Minibinder edits against chaperone SicP

The target was chaperone SicP from Vibrio.

Target sequence: MNHELALNRIGEQLGLPLEFDQSNQCMLLLDSHLLVSIKPKSDRWDVTCLLTKVEPEHEHILLKQALLVNNKLNQIEAGYIYFEDNSKALLYVTRIKNVENTEEITTKLTEVINRYEELQSIFQSKELSNEDIVLLRGSEHGY

Starting binder sequence: MYELLPSKPKVIKLSGDDRFEISEDGDTVTLEYKGEEYEIDATVAEFLLYFLKPNVFVLIKRRR

A model of the two together, with the target as the first chain:
């Protein structure tokens, strides 16, 4: 499995030299707010993305929203939302398989990042902080 | 909205190229690195500085 070749292909498209660091991860911050961690495993990449910090007064709303979104993510096999209680981070977690196909892995990472951006918009929506939580079942609003 | 950042300014003084300064604006943090300044989302900066503390990370501006 040539994880470095796959990462190099992505780096070429971005115009940046990308490497896995001493902690065996590649940490990307896109557009100032999209934080992405890529960790190579034997047959896959594990990708973790920061959605938001969960403040105590919003915890009920955000965690309920995460459960509703997780149902959809499970249906399309696109990963899951994970709550890290120590840091109060709400994270989007997914896996990219078949990393030996360097062109396919670039496409898959792009899809992950696009989905991550949509999810972050949902969980950082200001309407969620003061509004009802029913927004993914036929609603046009991303809250 | 900015509950990890108090309503009053909190400046985290940067030393060297790997530090961040959090402003009263609360939405962003400025990172100075090798003579250039980069704006970073305040929530991201908090996690980088206090929780993740990565050895290295790469700043990217995507093409639209």
């Amino acid at each position: 499995m040539n994880h470095e070749l796959a990462l190099n292909r992505i780096g070429e498209q971005l115009g940046l030299p990308l490497e896995f660091d001493q902690s065996n991860q590649c940490m990307l911050l896109l557009d100032s707010h999209l934080l992405v961690s890529i960790k190579p495993k034997s047959d896959r990449w594990d990708v973790t993305c920061l959605l938001t910090k969960v403040e105590p007064e919003h915890e009920h709303i955000l965690l309920k929203q995460a459960l509703l979104v997780n149902n959809k993510l499970n249906q399309i096999e696109a990963g899951y939302i994970y709550f890290e209680d120590n840091s109060k981070a709400l994270l989007y977690v997914t896996r990219i398989k078949n990393v030996e196909n360097t062109e396919e892995i670039t496409t898959k990472l792009t899809e992950v990042i696009n989905r991550y951006e949509e999810l972050q918009s949902i969980f950082q929506s200001k309407e969620l902080s003061n509004e009802d939580i029913v927004l993914l079942r036929g609603s046009e609003h991303g809250y | 909205m900015y509950e990890l950042l108090p309503s009053k300014p909190k400046v985290i003084k940067l030393s060297g190229d790997d530090r961040f300064e959090i402003s009263e604006d609360g939405d962003t943090v400025t990172l100075e690195y090798k003579g250039e300044e980069y704006e970073i989302d305040a929530t991201v900066a908090e996690f980088l500085l206090y929780f993740l503390k990565p050895n290295v990370f790469v700043l990217i501006k995507r093409r639209r």

All structures and outcomes described here were predicted by computation, and none was measured in an experiment.

1. S23N was predicted to leave the complex about as stable as with the starting binder, which remained the reference (the best design so far). Neither serine nor asparagine at this loop position made lasting contact with the target. Elsewhere, binder Pro6 and Ile60 picked up target Leu14, while Ile60 left target Leu16.

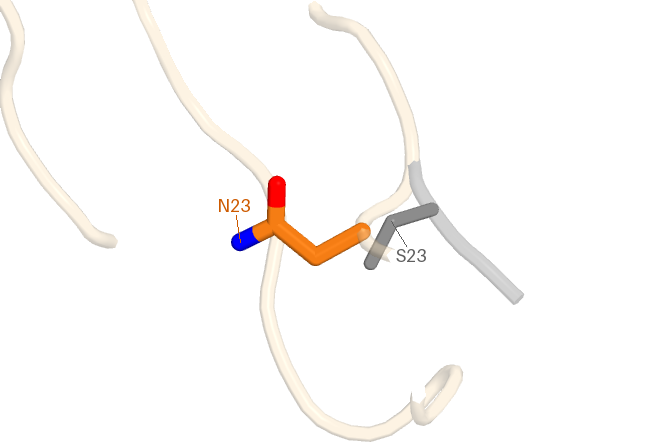
S23N is shown with the old side chain gray and the new one orange; target residues, blue in close-ups, are too distant to appear. Only one of the repeated predictions is pictured each time, with dashes for its possible hydrogen bonds; the text goes by what most predictions agree on, which may be fewer bonds.

2. E3N made no appreciable difference to predicted stability and was not kept. It removed a negative charge from the binder's N-terminal loop, at a position that did not consistently engage the target before or after.

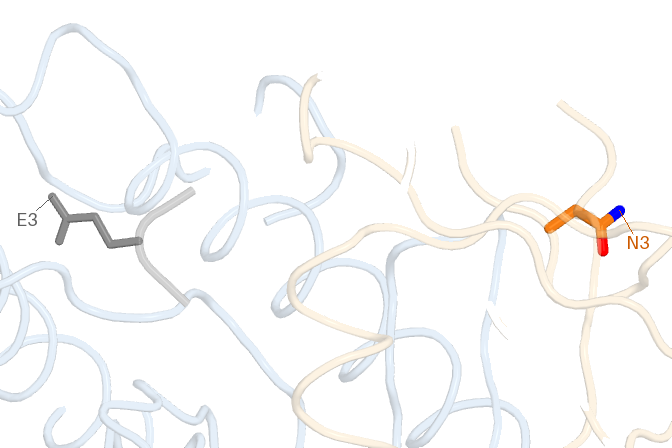
E3N, with the old binder overlaid on the new pose and no target residue nearby.

3. D41I was predicted to destabilize the complex severely. In strand 4, binder Asp41 had shared a backbone hydrogen bond with target Ser32 and rested against target His33, whereas the mutant could not be placed reliably. A hydrophobic, β-branched side chain may suit this polar spot just before the binder's helix poorly.

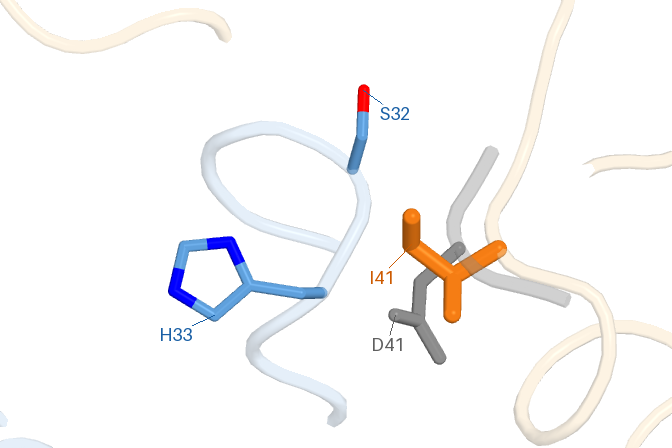
D41I beside target Ser32 and His33.

4. K61L strongly destabilized the modelled complex, leaving the binder's position uncertain. Lys61, in binder strand 5, had only grazed target Asp31. A positive charge near that acid may have helped, but so slight a contact did not explain the size of the loss.

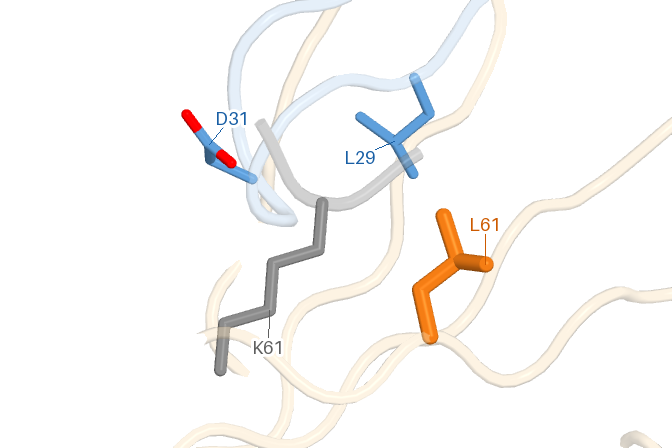
K61L laid onto the earlier pose, with target Leu29 and Asp31.

5. L4F+F47Y+I60T was predicted to destabilize the complex. Binder Phe4 reached target Thr110, and Tyr47 in the binder's helix exchanged target Lys53 and Ser87 for Leu35 and Leu91. In strand 5, Thr60 lost isoleucine's contacts with target Leu16, Leu28 and Leu30, along with the backbone hydrogen bonds to target Leu29 and Asp31. The binder shifted, and its Val56, Phe57 and Val58 also lost contacts. Loosening of this strand was a plausible cause, although no edit was isolated.

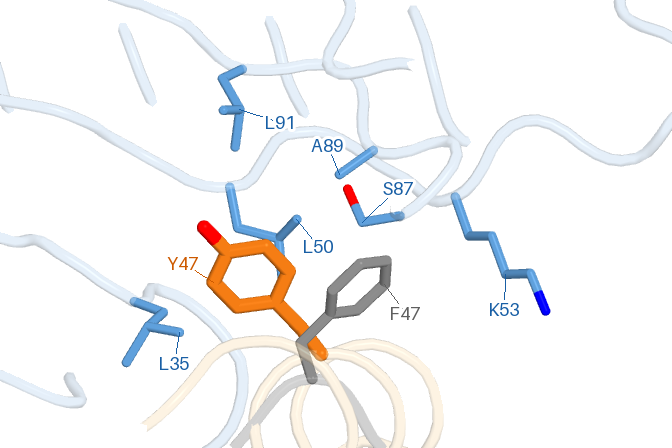
F47Y among target Leu35, Leu50, Lys53, Ser87, Ala89 and Leu91.

6. Y2R was predicted to stabilize the complex, and this mutant became the reference. Tyr2 in the binder's N-terminal loop had no regular partner. Arg2 formed salt bridges with target Asp31 and Glu117 and a backbone hydrogen bond with target Asn114, suggesting that a long, positive side chain suited this acidic patch.

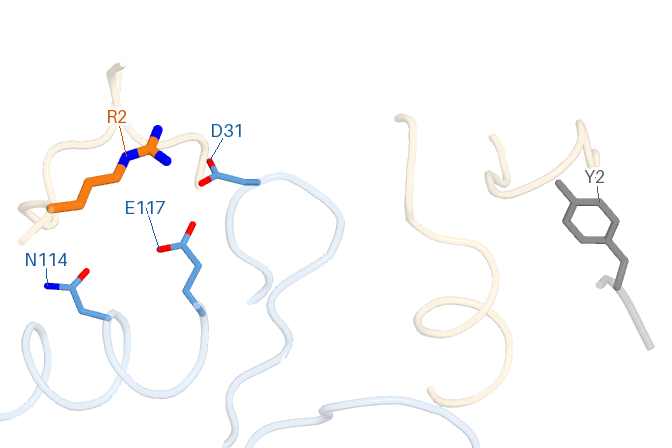
Y2R with target Asp31, Asn114 and Glu117, the old binder overlaid on the new pose.

7. With E3S+D41N+E46T, predicted stability was essentially unchanged, and the reference stood. Binder Asn41, close to aspartate in shape, preserved the contacts with target Ser32 and His33. Binder Ser3 lost a faint contact with target Thr110, and Thr46 in the helix gave up the salt bridge to target Lys53, which appeared dispensable in this combination.

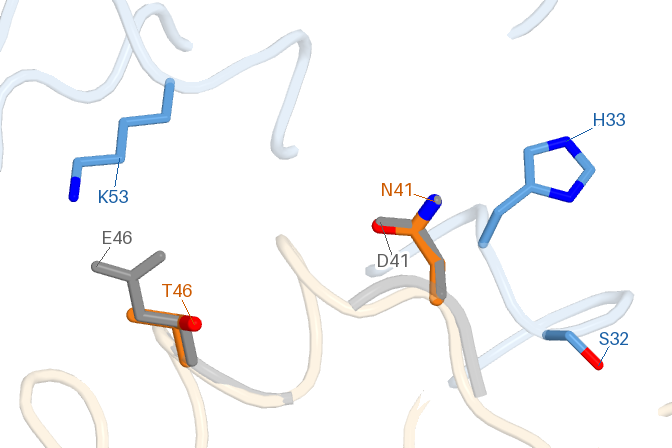
D41N+E46T with target Ser32, His33 and Lys53.

8. A large destabilization was predicted for I60S. Binder Ile60 had lain against target Leu28 and Leu30 while its backbone paired with target Leu29 and Asp31; with serine, no dependable arrangement emerged. The small polar side chain probably could not supply the hydrophobic cover supporting that pairing.

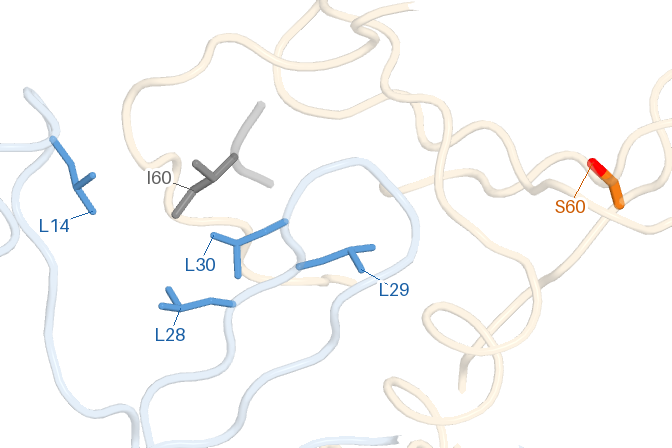
I60S laid onto the earlier pose, with target Leu14, Leu28, Leu29 and Leu30.

9. P9M+F57Y was predicted to destabilize the complex greatly. Binder Pro9 in strand 1 had touched target Leu16, and binder Phe57 in strand 5 had covered target Met27 and Leu29. The mutant's placement was uncertain. Either methionine's length or tyrosine's hydroxyl could have disturbed these hydrophobic contacts.

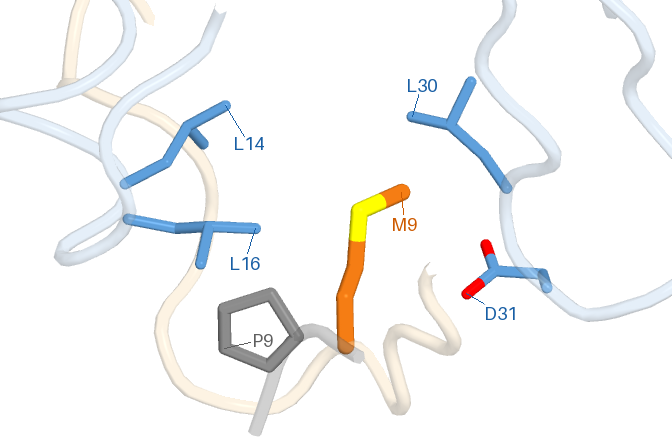
P9M laid onto the earlier pose, with target Leu14, Leu16, Leu30 and Asp31.

10. F51Q+F57L+R62S sharply destabilized the predicted complex, and no clear binding mode remained. Binder Phe51 had met target Ser87, and binder Phe57 had met target Met27 and Leu29. Arg62, in binder strand 5, had formed salt bridges with target Asp31 and Glu117. Serine could not replace those, but the loss of the aromatic rings may also have contributed.

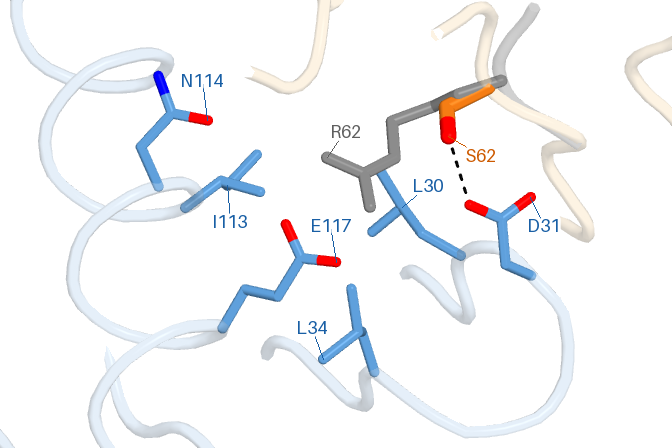
R62S with nearby target residues including Leu30, Asp31 and Glu117.

11. P6A was predicted to stabilize the complex greatly and joined Y2R in the reference. Binder Pro6 had leaned on target Leu14, whereas Ala6 held no persistent contact, so the contacts did not explain the gain. Removing proline frees the backbone and restores an amide hydrogen, which may have let the N-terminal loop settle more favorably.

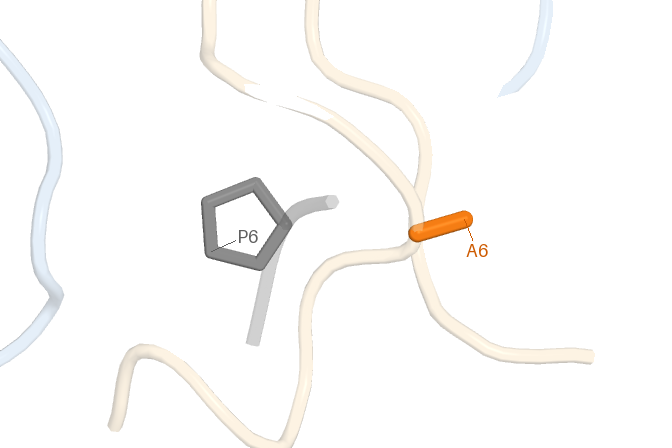
P6A, with the old binder overlaid on the new pose and no target residue nearby.

12. For D41V+E46Q+I60Q, the prediction was severe destabilization, with no trustworthy placement of the binder. The edits put a β-branched residue beside target Ser32 and His33, removed the charge facing target Lys53, and set a polar amide among target Leu16, Leu28 and Leu30. Mutants 3 and 8 made binder positions 41 and 60 the likelier causes.

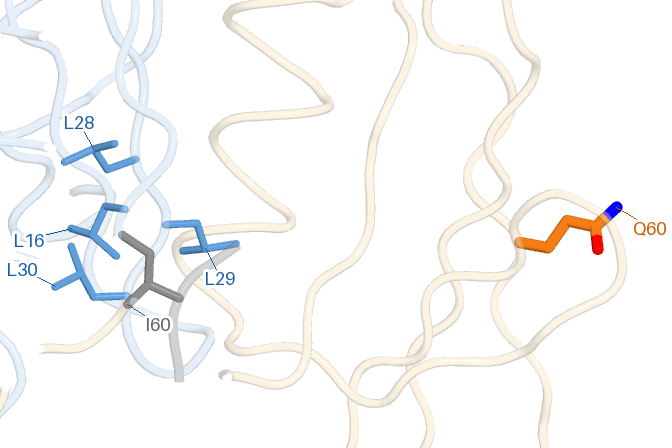
I60Q laid onto the earlier pose, with target Leu16, Leu28, Leu29 and Leu30.

13. L5K was predicted to destabilize the complex. Leu5 in the binder's N-terminal loop had nestled against target Leu16, while lysine only brushed target Gln13 and Leu14. The lost hydrophobic contact apparently outweighed polar contacts gained by binder Arg2 with target Asp31 and Asn114, and by binder Leu4 with target Gln13.

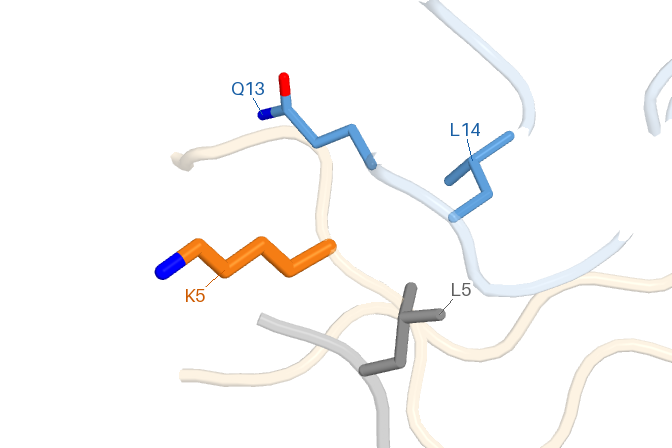
L5K with target Gln13 and Leu14, the old binder overlaid on the new pose.

14. E39Q+D41S+E46D destabilized the computed complex. In binder strand 4, Gln39 and Ser41 still hydrogen-bonded to target Ser32, and binder Leu52 gained a contact with target Met27. The shorter binder Asp46 kept the salt bridge to target Lys53 but no longer lay against it. These small differences did not clearly account for the outcome.

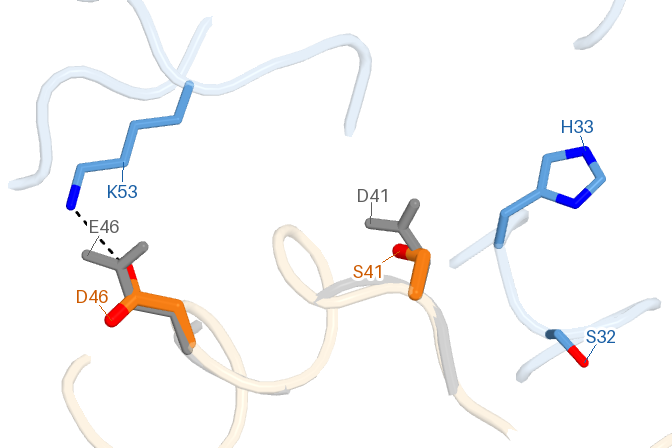
D41S+E46D with target Ser32, His33 and Lys53.

15. E46T+F51Y was predicted neither to stabilize nor to destabilize the complex appreciably, and was not carried forward. In the binder's helix, Tyr51 maintained contact with target Ser87, although Phe47 lost its own. As in mutant 7, the salt bridge to target Lys53 disappeared without evident cost.

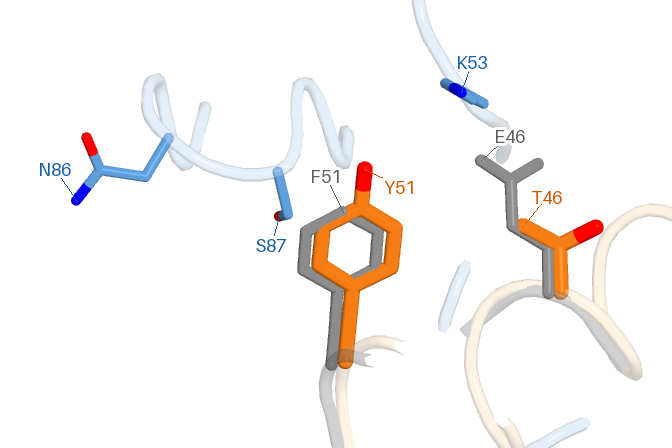
E46T+F51Y with target Lys53, Asn86 and Ser87.

16. R62K was predicted to destabilize the complex strongly. Binder Lys62 retained the contacts with target Leu30 and Asp31, the backbone hydrogen bond and the salt bridge to target Glu117, but lost the salt bridge to Asp31. Charge alone seemed insufficient: arginine's broad guanidinium group probably spanned the acids in a way that lysine's amine could not.

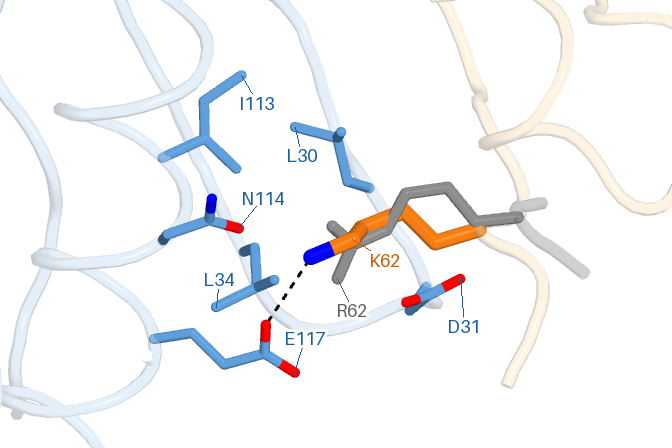
R62K with nearby target residues including Leu30, Asp31 and Glu117.

17. Predicted stability held level with F51R, so the reference stayed. Binder Arg51 still rested on target Ser87, despite bringing a positive charge near target Lys53. This helix position apparently did not require an aromatic ring.

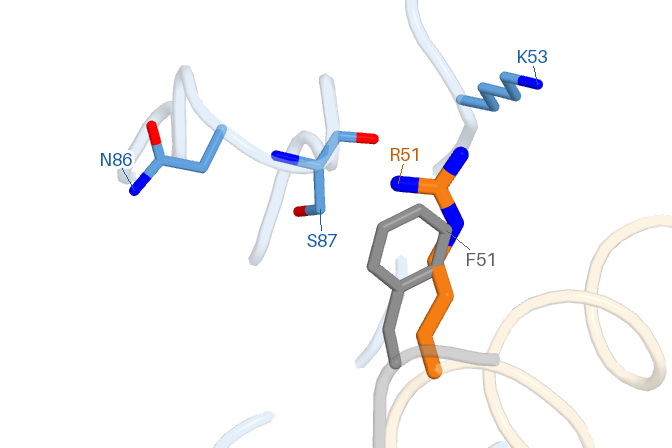
F51R with target Lys53, Asn86 and Ser87.

18. P9A+F51I stabilized the modelled complex, and both edits entered the reference. Binder Ala9 stayed against target Leu16 but no longer reached target Pro17, while binder Ile51 kept target Ser87. At the binder's N-terminus, Met1 met target Glu111, and Arg2 regained its bonds to target Asp31 and Asn114. A better-seated loop may have been responsible, but neither edit was tested alone.

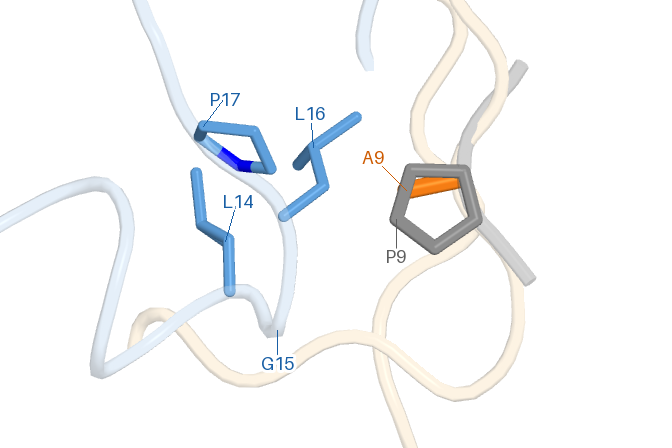
P9A with target Leu14, Gly15, Leu16 and Pro17.

19. D27K+T43I+V44A was predicted to stabilize the complex and became the reference. In the binder's helix, Thr43 had only skimmed target Leu50 and Lys53, whereas Ile43 settled against target Thr52. Binder Ala44 kept target His33 but lost Leu29 and Leu35, and Lys27, in a binder loop, approached the like-charged target Lys126. Binder Leu5 and Phe57 lost target Gln13 and Leu29, respectively. The isoleucine contact may have offset these apparent costs, but the contributions could not be separated.

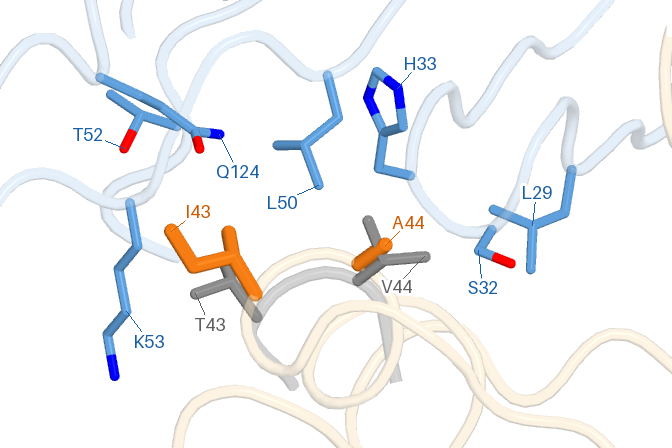
T43I+V44A with nearby target residues including Leu29, His33, Leu50, Thr52 and Lys53.

The best design overall carried Y2R+P6A+P9A+D27K+T43I+V44A+F51I. Its interface was modelled with confidence, and its complex was predicted to be far more stable than the starting one.

Final binder sequence: MRELLASKAKVIKLSGDDRFEISEDGKTVTLEYKGEEYEIDAIAAEFLLYILKPNVFVLIKRRR

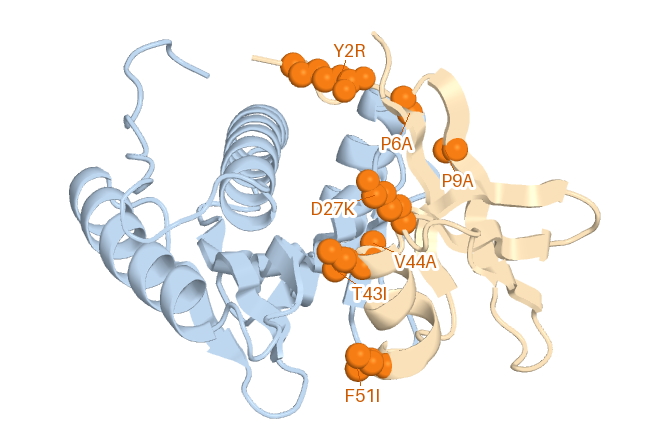
The final complex, with the target pale blue, the binder pale orange and side chains that differ from the start as orange spheres.

Against SicP, the predictions favored a binder whose strand 5 paired, through the backbones of Val58 and Ile60, with target Met27, Leu29 and Asp31. They favored hydrophobic side chains along this strand, especially isoleucine at binder position 60 against target Leu16, Leu28 and Leu30, and arginine at binder position 62 between target Asp31 and Glu117. Every mutant with a polar residue at 60, or a replacement for binder Phe57, Lys61 or Arg62, fared worse, although Phe57 was never changed alone.

In the binder's N-terminal region, the predictions favored arginine at 2 near the same acidic patch, leucine over lysine at 5, and alanine over proline at 6. In the final model, binder Ala6 shared a backbone hydrogen bond with target Leu14. Alanine at binder position 9 was supported only in combination.

On the other side of the interface, binder position 41 suited aspartate or, in combination, asparagine beside target Ser32 and His33, and the predictions argued against β-branched hydrophobic residues there. The binder's helix presented Phe47 to target Leu50 and Ala89, and Leu48 to target Leu35, while its Ile43 and Ala44 were favored only as part of a group. Binder positions 46 and 51 appeared the most tolerant of the helix contacts, needing neither a salt bridge nor an aromatic ring to maintain predicted stability.